A binder for this bacterial copper chaperone faces a problem of mixed chemistry. The site is largely helical, with small nonpolar side chains lying among hydroxyl groups and charges. Covering the former releases water favorably, but covering the latter carries a cost unless new polar partners are supplied.

Target sequence: MLTLKVDGMSCNHCVETITKAIHTVDAEAGVQVDLGQGLVNVKSHAASESIKSAISDSGFDVVNAVTSAMH

Starting nanobody: QVQLVESGGGLVQAGGSLRLSCAASGFTSSRGVYAWYRQAPGKEREWVAAITSSRGYTKYADSVKGRFTISRDNAKNTVYLQMNSLKPEDTAVYYCYVLRFDDYWGQGTQVTVSA

Every structure here, and every gain, loss or tie, is estimated by computation rather than measured. Numbering runs sequentially along each chain, not by an antibody scheme. Each candidate alters the nanobody and is compared with the parent sequence, the best design up to that point.

## Candidate 1: both sides of the site

Ser53Lys and Arg55Gln in CDR2 accompany Arg100Thr in CDR3. The serine hydrogen-bonds to target Asp57, Arg55 forms a salt bridge with target Glu49, and Arg100 only grazes the target. Predicted binding is about the same, and the parent stays. Lys53 keeps just a backbone bond, the Glu49 bridge disappears, and binder Arg31 loses its bridge to target Asp57. These charge pairs seem dispensable, perhaps because water competes for them.

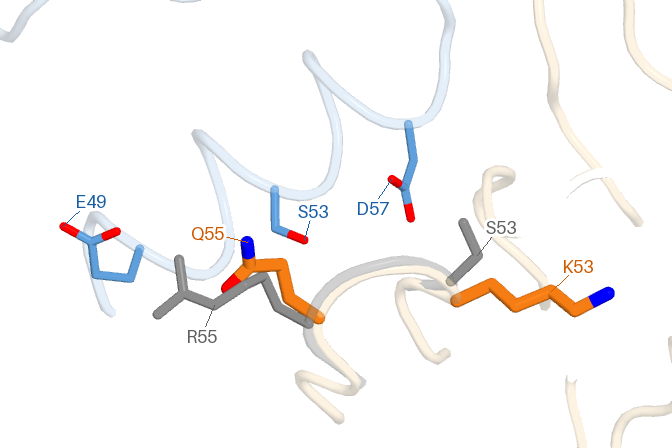
Arg55Gln and Ser53Lys near target Glu49, Ser53 and Asp57, with old side chains gray, new ones orange and target residues blue. Dashes in these pictures mark polar contacts in a single prediction; some don't hold up in repeat predictions, and the text doesn't count them.

## Candidate 2: position 33

Val33Ala shortens a CDR1 side chain resting against target Thr24 and Ala54. The candidate ranks lower. Alanine reaches only Thr24, suggesting that valine's two extra methyl groups fill useful space.

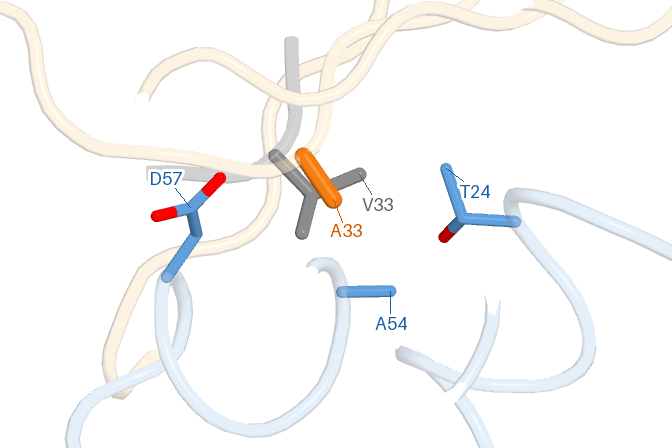
Val33Ala beside target Thr24, Ala54 and Asp57.

## Candidate 3: CDR1 and CDR2

Val33Glu puts a charge at that same nonpolar contact, while Ser53Thr adds a methyl to a hydrogen-bond partner of target Asp57. The candidate comes out far behind in the prediction, with no reliable binding geometry. Burying a carboxylate is a plausible cause, although the two changes are not separated.

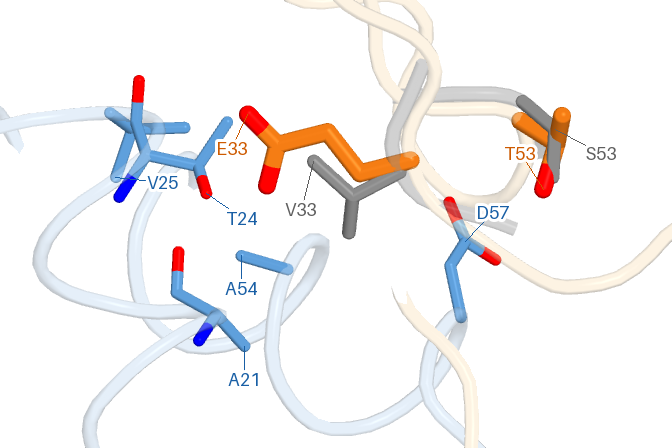
Val33Glu and Ser53Thr overlaid on the parent's pose, near target Thr24, Ala54 and Asp57.

## Candidate 4: position 99

Leu99Val trims a CDR3 residue that touches target Thr17, Lys20, Ala21 and Ser58. The modelled interface improves, and this becomes the parent sequence. Valine packs against only Lys20 and Ala21, so added contact does not explain the gain. The shorter side chain may sit more comfortably against the helix.

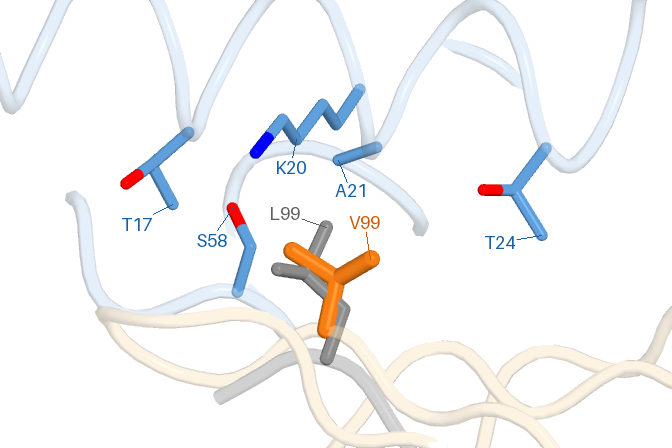
Leu99Val among target Thr17, Lys20, Ala21, Thr24 and Ser58.

## Candidate 5: two aspartates and a methionine

Thr52Asp and Ser54Asp are combined with Phe101Met. Thr52 contacts target Ser53 and Ala54, Ser54 hydrogen-bonds to target Asp57, and Phe101 lies on target Gly59 while making backbone bonds. Predicted binding is weaker. Methionine preserves the phenylalanine's contacts, but both new carboxylates sit close to target Asp57, making repulsion the likely explanation.

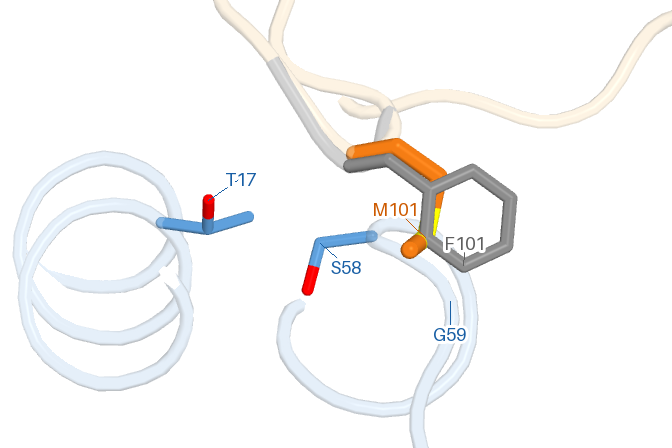
Phe101Met beside target Thr17, Ser58 and Gly59.

## Candidate 6: two serines

Thr52Ser and Tyr57Ser shrink two CDR2 residues that together cover target Glu49, Ser50, Ser53 and Ala54. The pair is predicted to impair binding. Both serines scarcely reach the target, so the loss probably reflects reduced coverage of this helix.

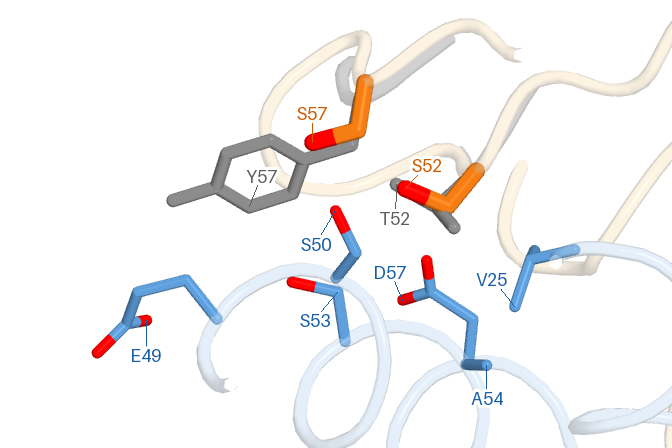
Thr52Ser and Tyr57Ser facing target Glu49, Ser50, Ser53 and Ala54.

## Candidate 7: polar substitutions

Arg31Asn replaces the salt-bridge partner of target Asp57, Ser54Asn alters another of its ligands, and Tyr57Glu replaces the ring over target Glu49, Ser50 and Ser53. The modelled interface deteriorates. Asn54 retains its hydrogen bonds and Glu57 gains one to target Ser50, but Asn31 makes little contact. Lost packing and a more negative binder facing an acidic helix may both contribute.

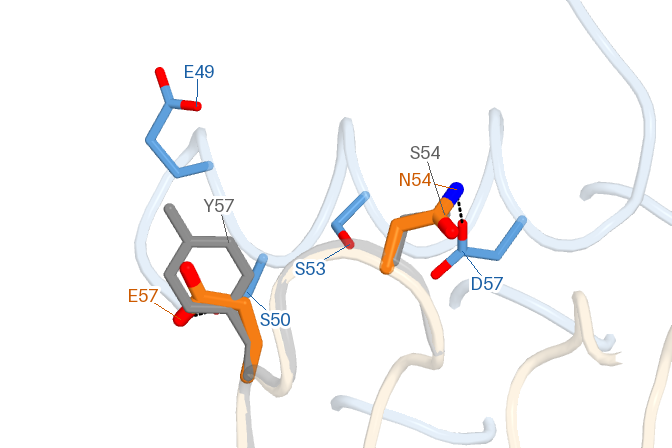
Tyr57Glu and Ser54Asn near target Glu49, Ser50, Ser53 and Asp57.

## Candidate 8: histidine and threonine

Val33His introduces a ring where valine meets target Thr24 and Ala54, and Ser53Thr again alters the hydroxyl partner of target Asp57. The candidate ranks far lower, and the model cannot place it confidently. Histidine may be too large and polar here, though the threonine could share responsibility.

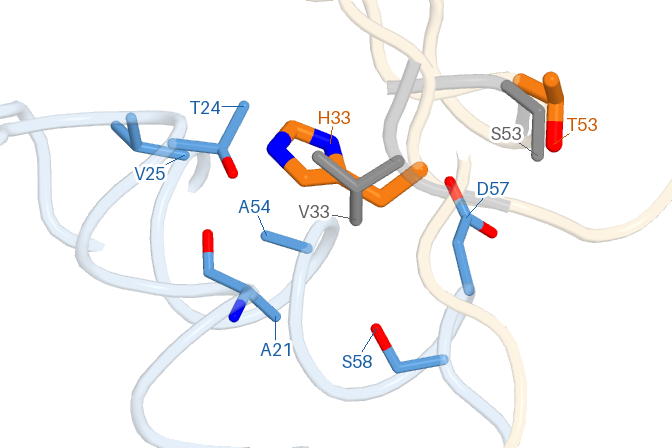
Val33His and Ser53Thr near target Thr24, Ala54 and Asp57.

## Candidate 9: position 59

Lys59Tyr changes a CDR2 residue that only brushes target Val25 and Asp26. The prediction is essentially level, and the change is not kept. Tyrosine packs on target Val25 and Ser50 and hydrogen-bonds to the latter. Binder Ala50 loses its own contact with Val25, which may offset the addition.

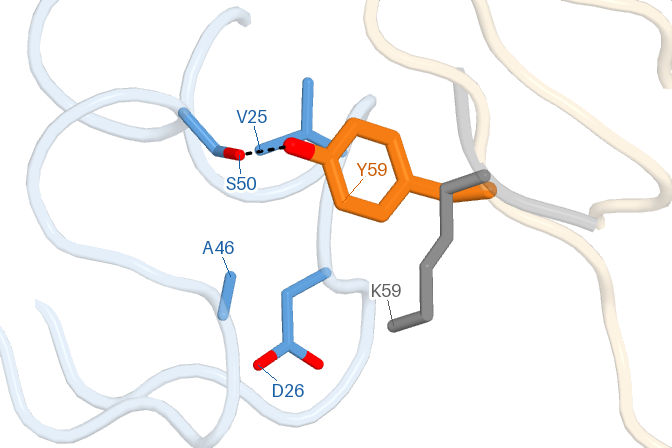
Lys59Tyr near target Val25, Asp26 and Ser50.

## Candidate 10: positions 35 and 52

Ala35His enlarges a CDR1 residue at the fringe of target Thr24, and Thr52Asn places an amide where threonine meets target Ser53 and Ala54. Predicted binding is much weaker. No dependable pose emerges, so crowding by histidine or poor packing by asparagine remains conjecture.

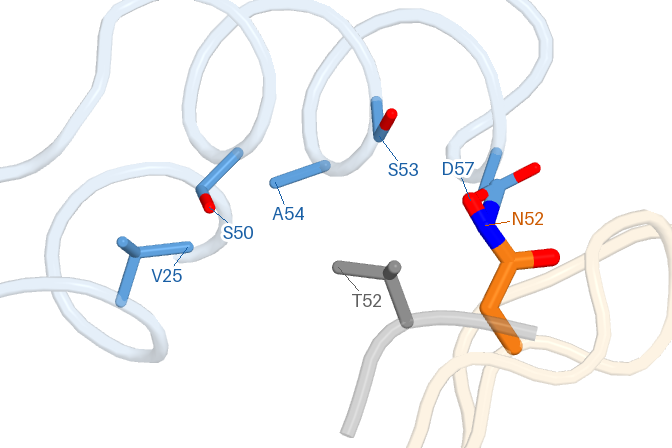
Thr52Asn near target Val25, Ser53, Ala54 and Asp57.

## Candidate 11: along CDR2

Ala50Val, Ser53Asn and Tyr57Leu alter, respectively, the contact with target Thr24 and Val25, a hydrogen bond to target Asp57, and the cover over target Glu49, Ser50 and Ser53. The candidate ranks alongside the parent, which is retained. Valine keeps alanine's partners, asparagine keeps the backbone bond, and leucine still covers Glu49 and Ser50. An aliphatic group apparently can stand in for the ring.

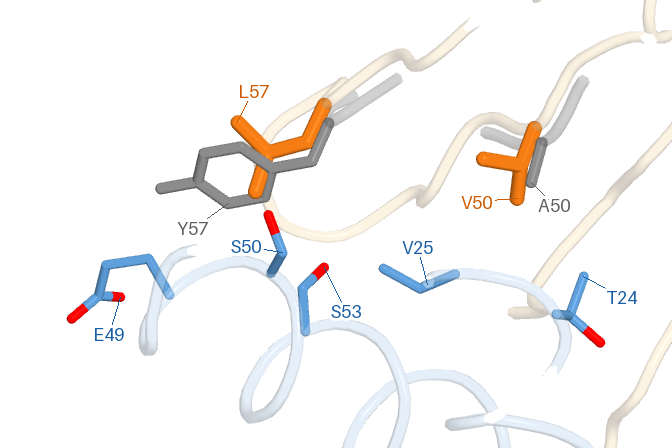
Tyr57Leu and Ala50Val near target Thr24, Val25, Glu49 and Ser50.

## Candidate 12: two glycines

Ser53Gly and Phe101Gly remove the side chains that meet target Asp57 and Gly59, respectively. This candidate falls behind in the prediction. Most of their backbone bonds survive, but the side-chain contacts vanish, as do CDR3's hydrogen bonds to target His13. Greater loop flexibility may add to the cost.

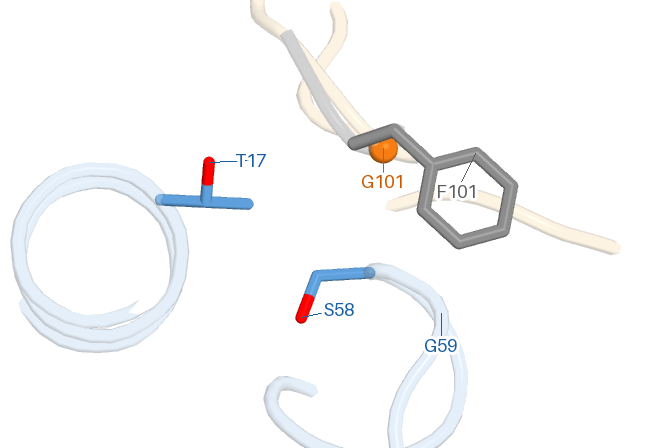
Phe101Gly beside target Thr17, Ser58 and Gly59.

## Candidate 13: three charged replacements

Val33Glu and Tyr97Asp replace two residues packed against target Thr24, while Lys59Arg changes one lightly touching target Val25 and Asp26. The set is predicted to impair binding severely, and no trustworthy complex forms in the model. Two carboxylates beside Thr24 would probably be costly to strip of water.

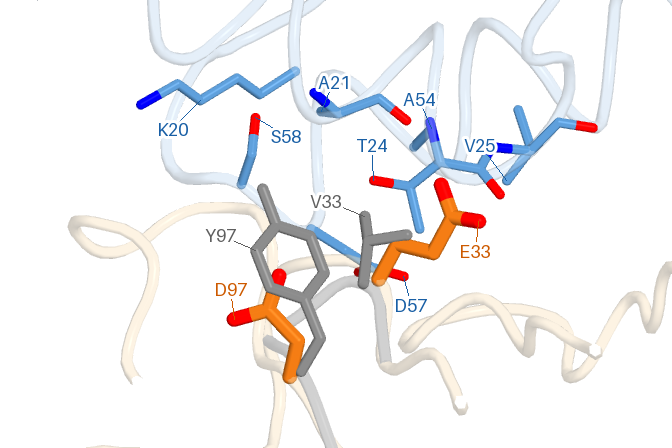
Val33Glu and Tyr97Asp overlaid on the parent's pose, near target Lys20, Thr24 and Ala54.

## Candidate 14: positions 52 and 59

Thr52Ile gives up the hydroxyl of a residue that bonds to target Ser53 and packs on target Ala54. Lys59Tyr again replaces the lysine skimming target Val25 and Asp26. The pair comes out ahead in the prediction, and both enter the parent sequence. Isoleucine spans target Val25, Ser50, Ser53, Ala54 and Asp57, while tyrosine repeats its earlier contacts. Since Lys59Tyr alone is neutral, the gain probably comes from isoleucine's broader packing, possibly helped by the tyrosine.

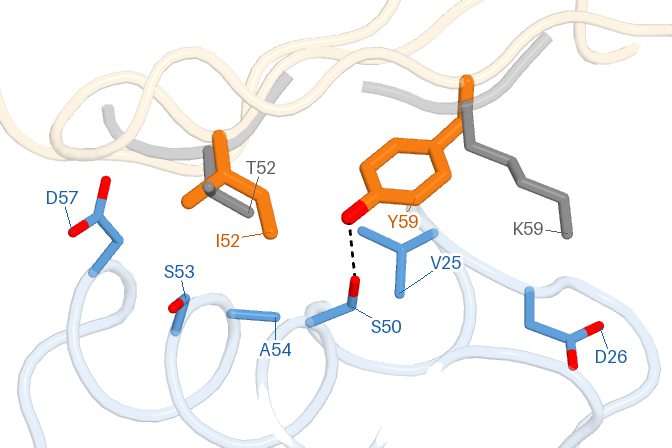
Thr52Ile and Lys59Tyr near target Val25, Ser50, Ser53 and Ala54.

## Candidate 15: CDR2 and CDR3

Ile52Ser shortens that broadly packed side chain. Arg100Asn replaces a residue now bonded to the backbone of target Asp57, and Asp102Tyr one resting on target His13. Predicted binding weakens. Tyrosine keeps the His13 contact, but asparagine loses the bond and serine offers only a hydrogen bond to target Ser53. That is likely a poor exchange for isoleucine's packing.

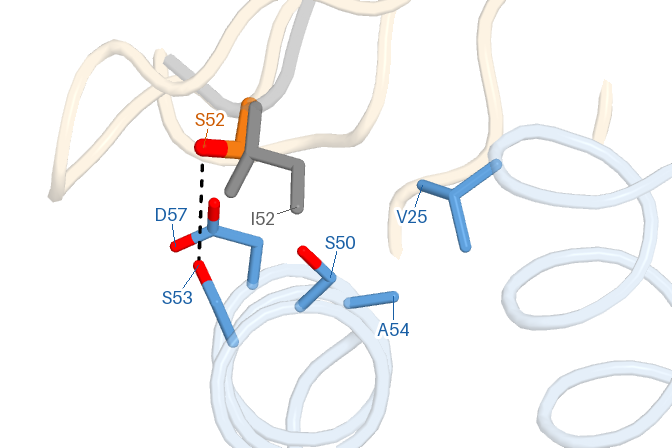
Ile52Ser facing target Val25, Ser50, Ser53, Ala54 and Asp57.

## Candidate 16: consecutive CDR3 residues

Phe101Asn, Asp102Tyr and Asp103Trp are introduced together. Phe101 lies on target Gly59 and makes backbone bonds to target His13, Thr17 and Ser58. Asp102 touches His13, and Asp103 forms a salt bridge with target Lys20. The candidate ranks higher, and all three changes carry forward. Asparagine keeps only the Ser58 bond, tyrosine rests on His13, and tryptophan spreads across target His13, Glu16, Thr17 and Lys20. Broad aromatic cover may outweigh the lost polar bonds, although no single change can be credited.

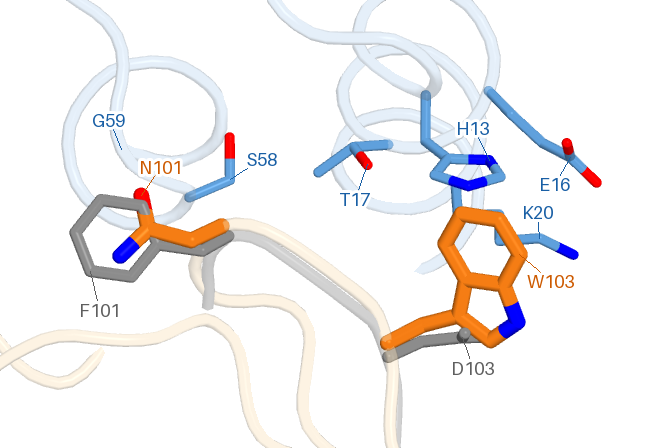
Phe101Asn and Asp103Trp near target His13, Glu16, Thr17, Lys20 and Ser58.

## Candidate 17: two tyrosines

Tyr34Gln and Tyr97Ser replace rings that make only slight contact, both with target Thr24 and the latter also with target Lys20. The modelled interface deteriorates sharply. Neither replacement holds a steady contact, and binder Trp103 loses target Glu16 and Thr17. Direct contacts hardly explain so large an effect; the rings may support the binding loops.

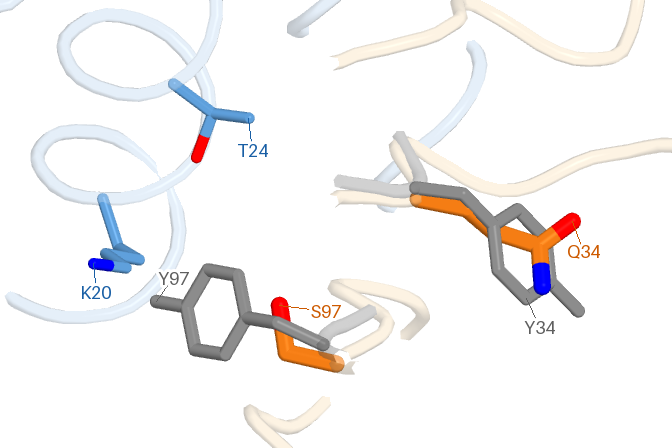
Tyr97Ser and Tyr34Gln near target Lys20 and Thr24.

## The resulting design

Candidate 16 is the best overall, ranking far above the starting nanobody with a confidently predicted interface. It carries Thr52Ile, Lys59Tyr, Leu99Val, Phe101Asn, Asp102Tyr and Asp103Trp.

Final sequence: QVQLVESGGGLVQAGGSLRLSCAASGFTSSRGVYAWYRQAPGKEREWVAAIISSRGYTYYADSVKGRFTISRDNAKNTVYLQMNSLKPEDTAVYYCYVVRNYWYWGQGTQVTVSA

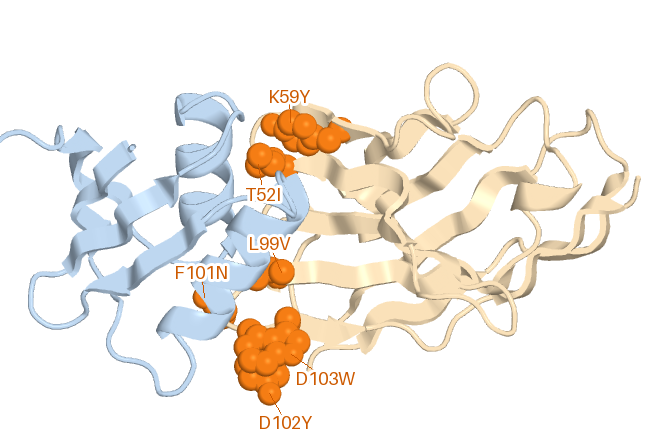
The final complex, with the target pale blue, the binder pale orange and the changed side chains as orange spheres.

The predictions favor fitted nonpolar packing along this target's helices: valine at binder position 33 against target Thr24 and Ala54, isoleucine at 52 between target Val25 and the helix bearing Ala54, and compact valine at 99 against target Lys20 and Ala21. Binder position 57 appears to need a sizeable hydrophobic group, and tryptophan at 103, as part of the revised CDR3, suits the surface from target His13 to Lys20.

Target Asp57 and Ser58 are held largely by backbone hydrogen bonds from binder positions 32, 53, 54 and 101, while several salt bridges appear expendable. The predictions disfavor acidic groups near target Asp57 or Thr24, smaller, charged or bulky replacements for binder Val33, combinations that strip side chains from the contact loops, and removing binder Tyr34 and Tyr97 together.